# Designing a minibinder for an antibiotic biosynthesis monooxygenase

The target is an antibiotic biosynthesis monooxygenase from Pseudomonadota, possibly one domain of it. Its site offers strand edges for backbone hydrogen bonds, flanked by helices bearing hydrophobic and charged side chains.

Target sequence: MDEENFLKAWQDDAHFMKQQPGFISTQLHRAVGESPTYLNYAVWDTMADFRAAFSHPEFRAKLSAYPTSAVASPHLFQKVAVPGICVA

Starting binder, 90 residues: VSLEELAKNGRYVSIRIRFEPDDDDPDGKRFRLEITLLDPDGRLVTVSFSFDLDEAADVLDIILSMLMKPSPDENEPVIFVWRFTLFEDN

A model of the two together, with the target as the first chain:
Amino acid sequence: MDEENFLKAWQDDAHFMKQQPGFISTQLHRAVGESPTYLNYAVWDTMADFRAAFSHPEFRAKLSAYPTSAVASPHLFQKVAVPGICVA
Amino acid sequence: VSLEELAKNGRYVSIRIRFEPDDDDPDGKRFRLEITLLDPDGRLVTVSFSFDLDEAADVLDIILSMLMKPSPDENEPVIFVWRFTLFEDN
Repeated sequence: MDEENFLKAWQDDAHFMKQQPGFISTQLHRAVGESPTYLNYAVWDTMADFRAAFSHPEFRAKLSAYPTSAVASPHLFQKVAVPGICVA
Repeated sequence: VSLEELAKNGRYVSIRIRFEPDDDDPDGKRFRLEITLLDPDGRLVTVSFSFDLDEAADVLDIILSMLMKPSPDENEPVIFVWRFTLFEDN
């Protein structure tokens, strides 16, 4: 299992992202149980700041470090207000 | 369905990036973009595209356009989620 190699690649990726304008926070999660799944949840000040970081040549170069066992699925979200439950 | 049509017209359902060895460069990596989407006829279709680092700038720009709603407000906060699954024996 390439978990150690994955964590090193993600650490390097996250190290770069933490220094970009507009970066707020990041947290890596591991699925409970036997699923070999990880979730990175990252908060950015603006969509424009995220776009600039995601388009950065150094970020693109770091993609090579991920192990071939990995499959990555990206998403962008905005907060949604649901009355009585959560705020945007 | 081409990447250009997806950027313009498609409604994506999921995007996946696989990391692959480069058969022509043992030290290099290739990538595979797999997109599941609803086509204009309402059918689920999965398409895939292979690319390398030289092509990555154009491919990642298309991924961004698919992930971003067509919104004029680039000043709003955003949450980026990246889910990874590690498959044994890849």

All structures and outcomes here are computed predictions and may not match real binding. Each variant builds on the best design so far. Changes are always in the binder, and the residues they contact belong to the target.

## Y12F + K29F + E74R + L86E

Problem: Binder Y12 grazes target H75, and K29 hydrogen-bonds to S64 and Y66. Loop residue E74 bonds to the M47 and A48 backbone and forms a salt bridge with R51, while strand residue L86 lies against F6, Y38 and A70. Should we expect these changes to help?

Solution: No, expect a large decline. R74 loses those bonds, and E86 touches only V71. A charge probably suits leucine's hydrophobic patch poorly, and target R51 may repel arginine.

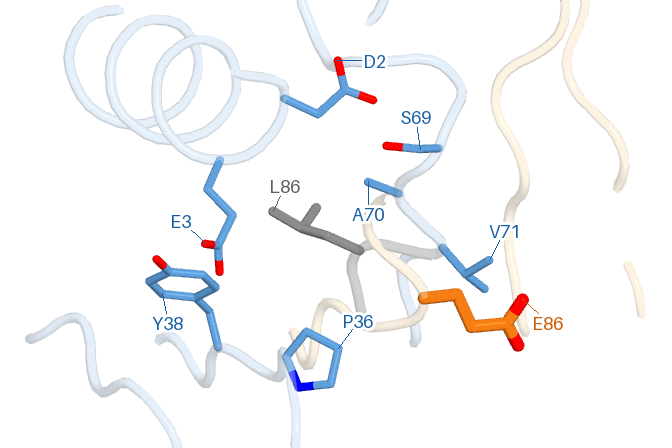
L86E, with the old side chain gray, the new one orange and target residues, including P36, Y38 and V71, blue. Each close-up shows one of several predicted models, with close polar atoms joined by dashes; a bond that most other predictions lack is treated as absent in the text.

## A57I + V81R + F84L

Problem: Binder helix residue A57 touches target R60. On the fourth strand, V81 meets L39 and F77, and F84 meets F6, Y66 and A72. Would these changes make a poorer binder?

Solution: Yes, a poorer one is predicted. I57 stays by R60, L84 loses Y66, and R81 keeps valine's partners. Lost aromatic contact or charge among hydrophobic neighbours could be responsible.

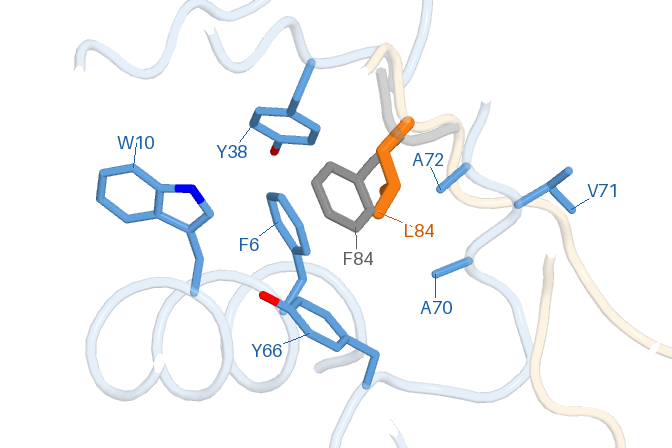
F84L beside target F6, Y38, Y66 and A72.

## F31G + L67I + T85V

Problem: Binder F31 touches target L63, helix residue L67 touches P74 and L76, and T85 hydrogen-bonds to T37. Is this variant predicted to bind more tightly or more loosely?

Solution: Neither; it is expected to bind about as well. The contacts from these positions to L63, P74 and T37 disappear, suggesting that they contribute little.

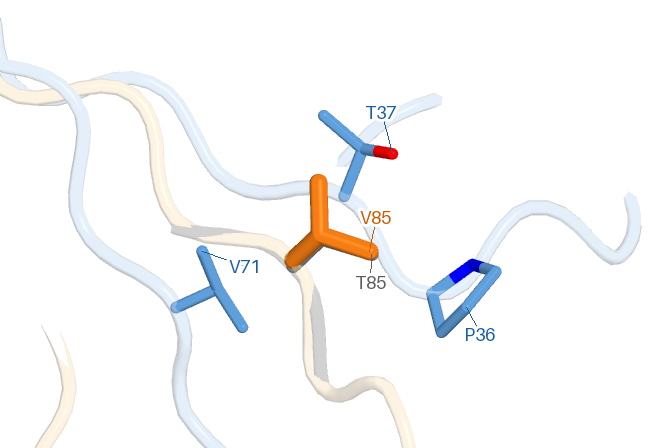
T85V beside target P36, T37 and V71.

## A57I + L64Y + E74D + F87W

Problem: Binder A57 touches target R60, and helix residue L64 rests on F50, R51 and F54. E74 pairs with R51, and F87 covers V71. What is the verdict?

Solution: Unfavourable, with weaker predicted binding. I57 and W87 keep the same partners, but Y64 trades F54 for L76, and the shorter D74 loses the salt bridge. Either loss might matter.

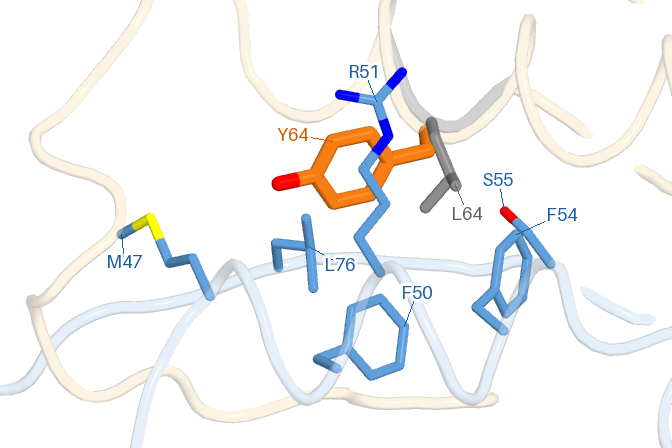
L64Y among target F50, R51, F54 and L76.

## L64W + F84W + T85L

Problem: Binder L64 meets target F50, R51 and F54, F84 sits against F6 and Y66, and T85 bonds to T37. Should we expect larger side chains to improve the binder?

Solution: No, expect no meaningful change. W64 retains F50 and F54, W84 adds Y38 and A70, and L85 leans on T37. Both aromatic patches seem to have room for tryptophan.

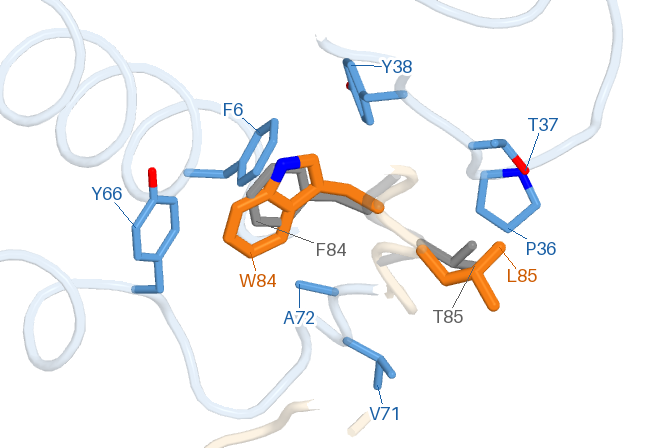
F84W + T85L near target F6, T37, Y38 and Y66.

## E20R + L60Q + E76L + L86N

Problem: Binder E20 skims target T68, and helix residue L60 contacts F54, R60 and L63. E76 bonds to the M47 backbone, and L86 lies against F6 and Y38. Would this variant bind more poorly?

Solution: Yes, according to the prediction. Q60 keeps only R60, N86 keeps only its P36 backbone bond, and L76 moves to Q78. Binder E74 also loses bonds to M47, A48 and R51. Reduced hydrophobic contact and a displaced loop are plausible causes.

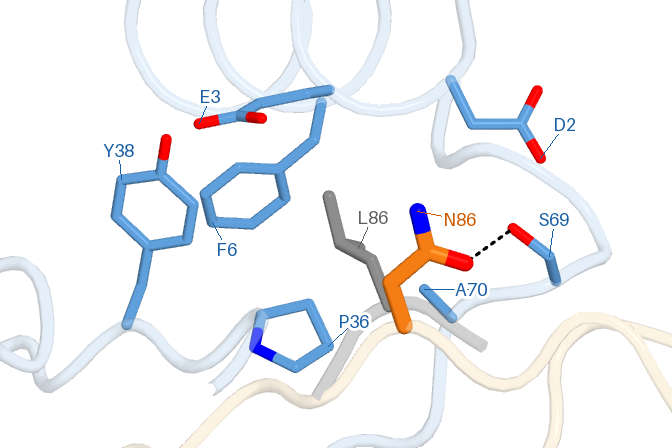
L86N near target F6, P36, Y38 and A70.

## R16N + K29R + P77G + L86F

Problem: Binder R16 touches target V71, K29 bonds to S64 and Y66, loop residue P77 brushes D45, and L86 meets F6 and Y38. Do these changes tighten or loosen predicted binding?

Solution: Neither; it stays about level. N16 bonds to S73, R29 reaches T68, and G77 bonds to the D45 backbone. F86 retains F6, Y38 and A70, consistent with a need for hydrophobic bulk there.

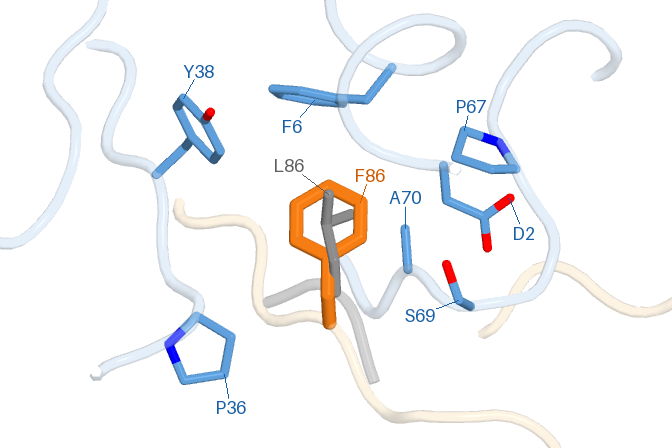
L86F against target F6, P36, Y38 and A70.

## I15W + R16N + F31M

Problem: On the binder's first two strands, I15 touches target P74, R16 touches V71, and F31 touches L63. What is the verdict on replacing them?

Solution: Neutral, with predicted binding essentially unchanged. W15 keeps P74, N16 adds a bond to S73, and M31 has no lasting contact. These positions appear tolerant.

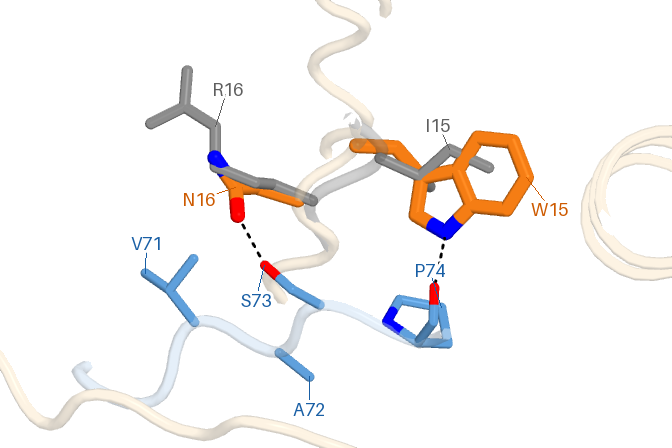
I15W + R16N along target V71, A72, S73 and P74.

## A56T + A57V + T85I

Problem: Binder helix residues A56 and A57 lie beside target R60, and T85 bonds to T37. If we introduce these changes, should we expect improvement?

Solution: No, expect much the same. T56 and V57 make little or no contact. I85 loses the T37 bond but keeps its backbone bond to V71, again suggesting that the threonine hydroxyl is dispensable.

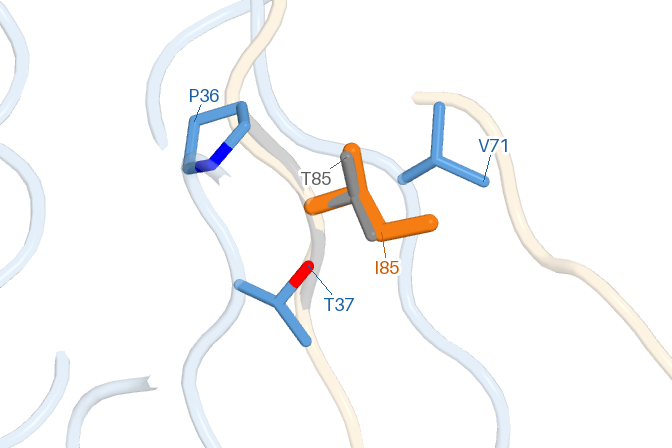
T85I beside target P36, T37 and V71.

## P77R + I79D + F80L

Problem: Binder P77 brushes target D45. On the following strand, I79 touches Y41 and F77, and F80 contacts F50, F54, P74 and L76. Would these changes make a poorer binder?

Solution: No, a better one is predicted, and it becomes the best design so far. R77 forms a salt bridge and backbone bond with D45 and lies along I24 and V43. D79 hydrogen-bonds to Y41, while L80 retains F50 and L76. The new polar pairs may explain the gain, though no change is tested alone.

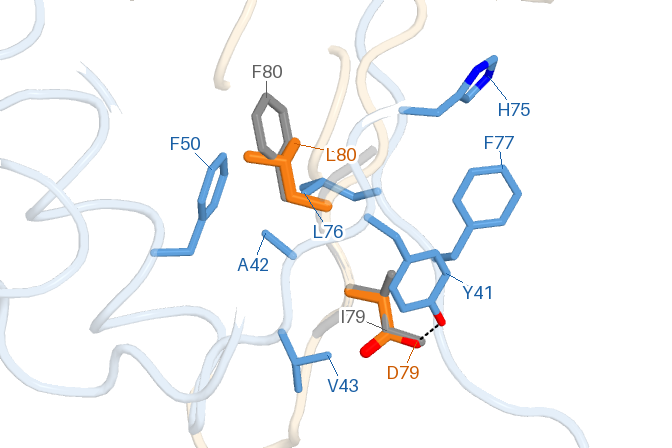
F80L + I79D among target Y41, F50, L76 and F77.

## L33V + E74L + E76A + R83E

Problem: Binder L33 has no lasting target contact. E74 pairs with target R51, E76 bonds to M47 and Q78, and R83 touches T37. Is tighter or looser binding expected?

Solution: Tighter in the prediction, and all these changes carry forward. L74 replaces the salt bridge with packing against M47 and R51, keeping its backbone bonds. A76 still bonds to M47, and E83 keeps arginine's contacts. Hydrophobic packing on an anchored loop may help, but the credit cannot be separated.

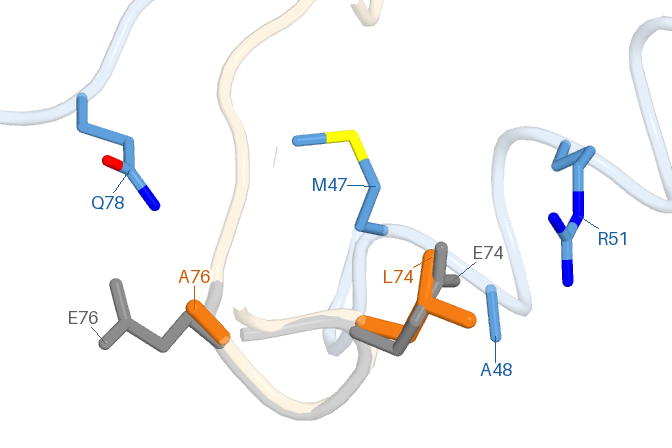
E74L + E76A near target M47, A48, R51 and Q78.

## D61N + L74I + R77Y

Problem: Binder D61 and R77 form salt bridges with target R60 and D45, respectively, while L74 engages M47, A48 and R51. What is the verdict?

Solution: Strongly unfavourable, with much weaker predicted binding. Both salt bridges vanish, although N61 and Y77 hydrogen-bond to the same partners, and I74 loses A48 and R51. A likely contributor is poorer loop anchoring, through the missing charge at 77 or isoleucine's branching near the backbone.

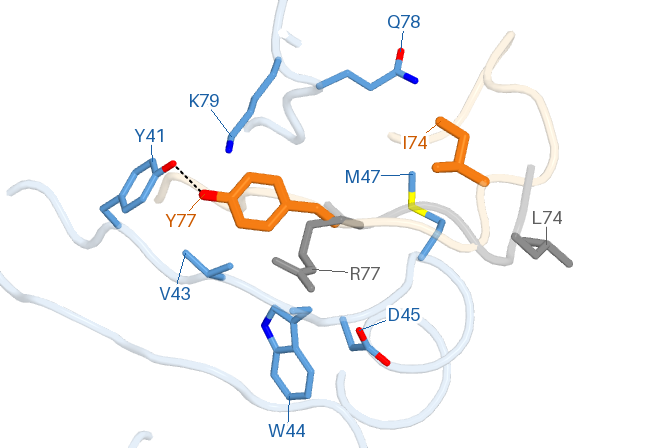
R77Y + L74I near target V43, D45, M47 and Q78.

## S71V + L80W + V81N

Problem: Binder loop residue S71 grazes target M47, L80 contacts F50 and L76, and V81 contacts L39, Y41 and F77. Should we expect an improvement?

Solution: No, expect a steep decline. V71 in the binder makes no lasting contact, W80 touches more residues, and N81 loses L39 and Y41. Tryptophan may crowd its pocket, while asparagine, like arginine earlier, probably suits the hydrophobic surroundings of position 81 poorly.

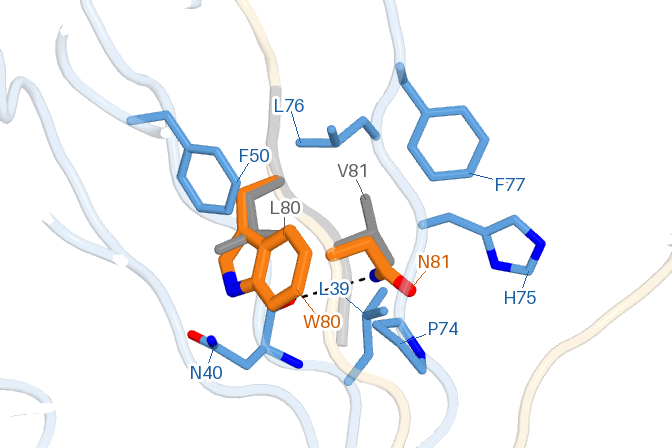
L80W + V81N among target L39, F50, L76 and F77.

## Y12L + L67M + D79Y

Problem: Binder Y12 skims target H75, L67 touches P74 and L76, and D79 hydrogen-bonds to Y41. Would this variant be a poorer binder?

Solution: Yes, it is predicted to be. L12 loses touch, and M67 keeps leucine's partners. Y79 spreads onto V43, Q78 and K79 but drops the Y41 hydrogen bond, which the extra surface may not repay.

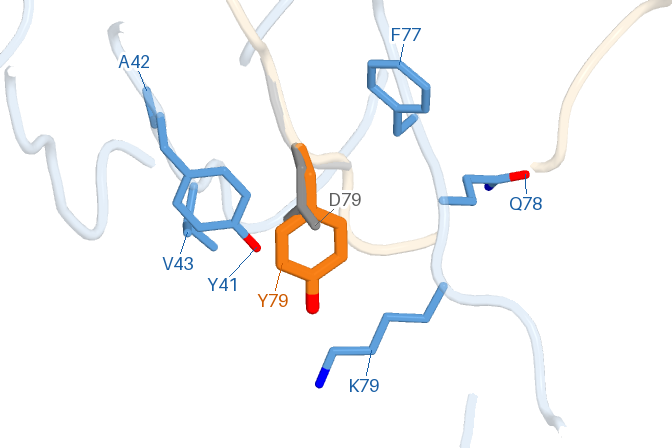
D79Y beside target Y41, V43, F77 and K79.

## A57Q + D61Q + F87L

Problem: Binder helix residues A57 and D61 engage target R60, through a backbone hydrogen bond and a salt bridge, and F87 covers V71. Does this variant bind more tightly or more loosely?

Solution: More tightly, as computed, making it the best design so far. Both glutamines hydrogen-bond to S55, and L87 adds packing against S69. Binder L67 and W82 gain target F54 and F59, respectively. The helix may sit better, and the R60 salt bridge appears replaceable.

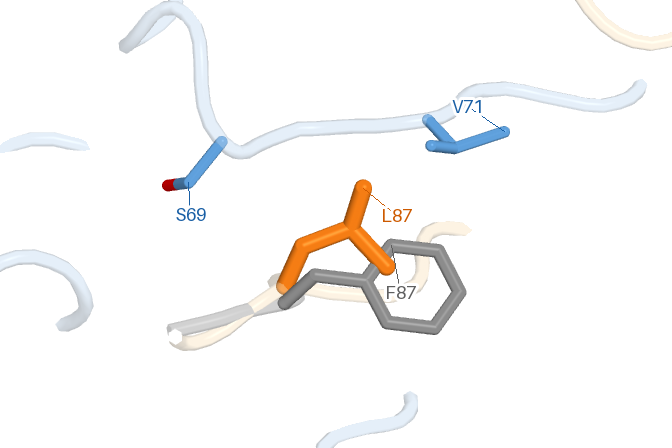
F87L beside target S69 and V71.

## R18K + F19V + N90D

Problem: On the binder's first strand, R18 bonds to the target T68 backbone, and F19 touches L63 and S64. Terminal N90 grazes D2. What is the verdict?

Solution: Unfavourable; modelled binding weakens. K18 loses the T68 bond, V19 shifts toward Y66, P67 and T68, and D90 makes no lasting contact. Binder Q57 also loses its S55 bond, so the cost may extend to the helix.

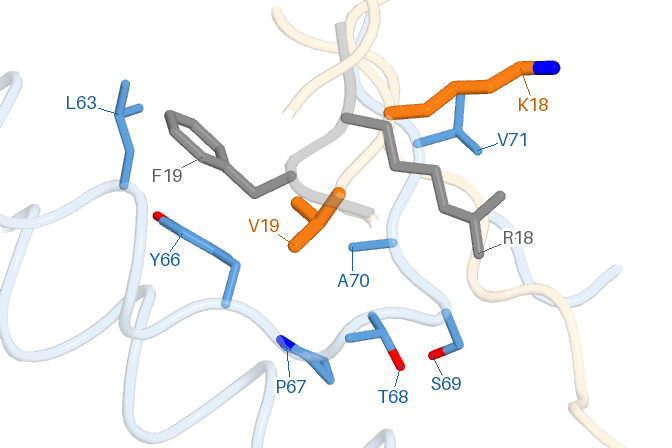
F19V + R18K near target L63, Y66, T68 and V71.

## V13L + V78N + E83R + N90E

Problem: Binder V13 bonds through its backbone to target H75, strand residue V78 rests against M47 and L76, E83 touches T37, and N90 grazes D2. Should we expect these changes to help?

Solution: No, expect a large decline. N78 keeps valine's neighbours and adds a bond to T46, while the other changed positions differ little. The contacts do not explain such a drop, though burying an amide or reversing the charge at 83 might.

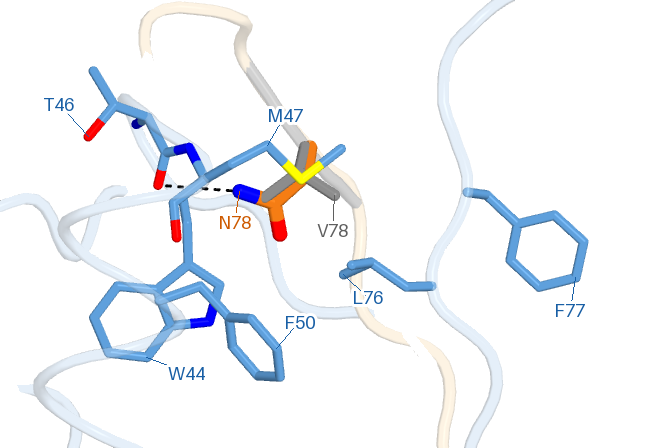
V78N among target W44, T46, M47 and L76.

## The overall best design

The best design carries L33V + A57Q + D61Q + E74L + E76A + P77R + I79D + F80L + R83E + F87L. It is predicted to bind far better than the start, with a confidently modelled interface.

Final sequence: VSLEELAKNGRYVSIRIRFEPDDDDPDGKRFRVEITLLDPDGRLVTVSFSFDLDEAQDVLQIILSMLMKPSPDLNARVDLVWEFTLLEDN

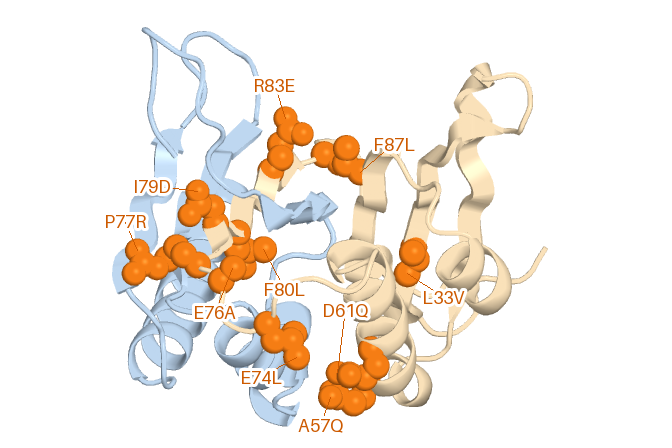
The final complex, with the target pale blue, the binder pale orange and side chains that differ from the start as orange spheres.

## What this target wants

The predictions favour a binder strand, residues 78 to 86, whose backbone bonds alternately to two target segments, P36 to W44 and V71 to F77. Because changes come in groups, side-chain preferences are inferences. They point to valine at 78 and 81, leucine at 80, an aromatic at 84, and leucine or phenylalanine at 86. Binder W82 makes broad contact but is never varied.

Around this core, the predictions favour binder L74 against target M47 and R51, R77 paired with target D45, and D79 bonded to target Y41. On the helix, they favour hydrophobic residues at 60 and 64 against target F54, and glutamines at 57 and 61 reaching target S55. Binder positions 15, 16, 31 and 85 look permissive.

The predictions argue against polar or charged side chains at 78, 81 and 86, tryptophan at 80, and changes that pull the loop away from target M47 and A48. Touching more of the target does not by itself improve predicted binding.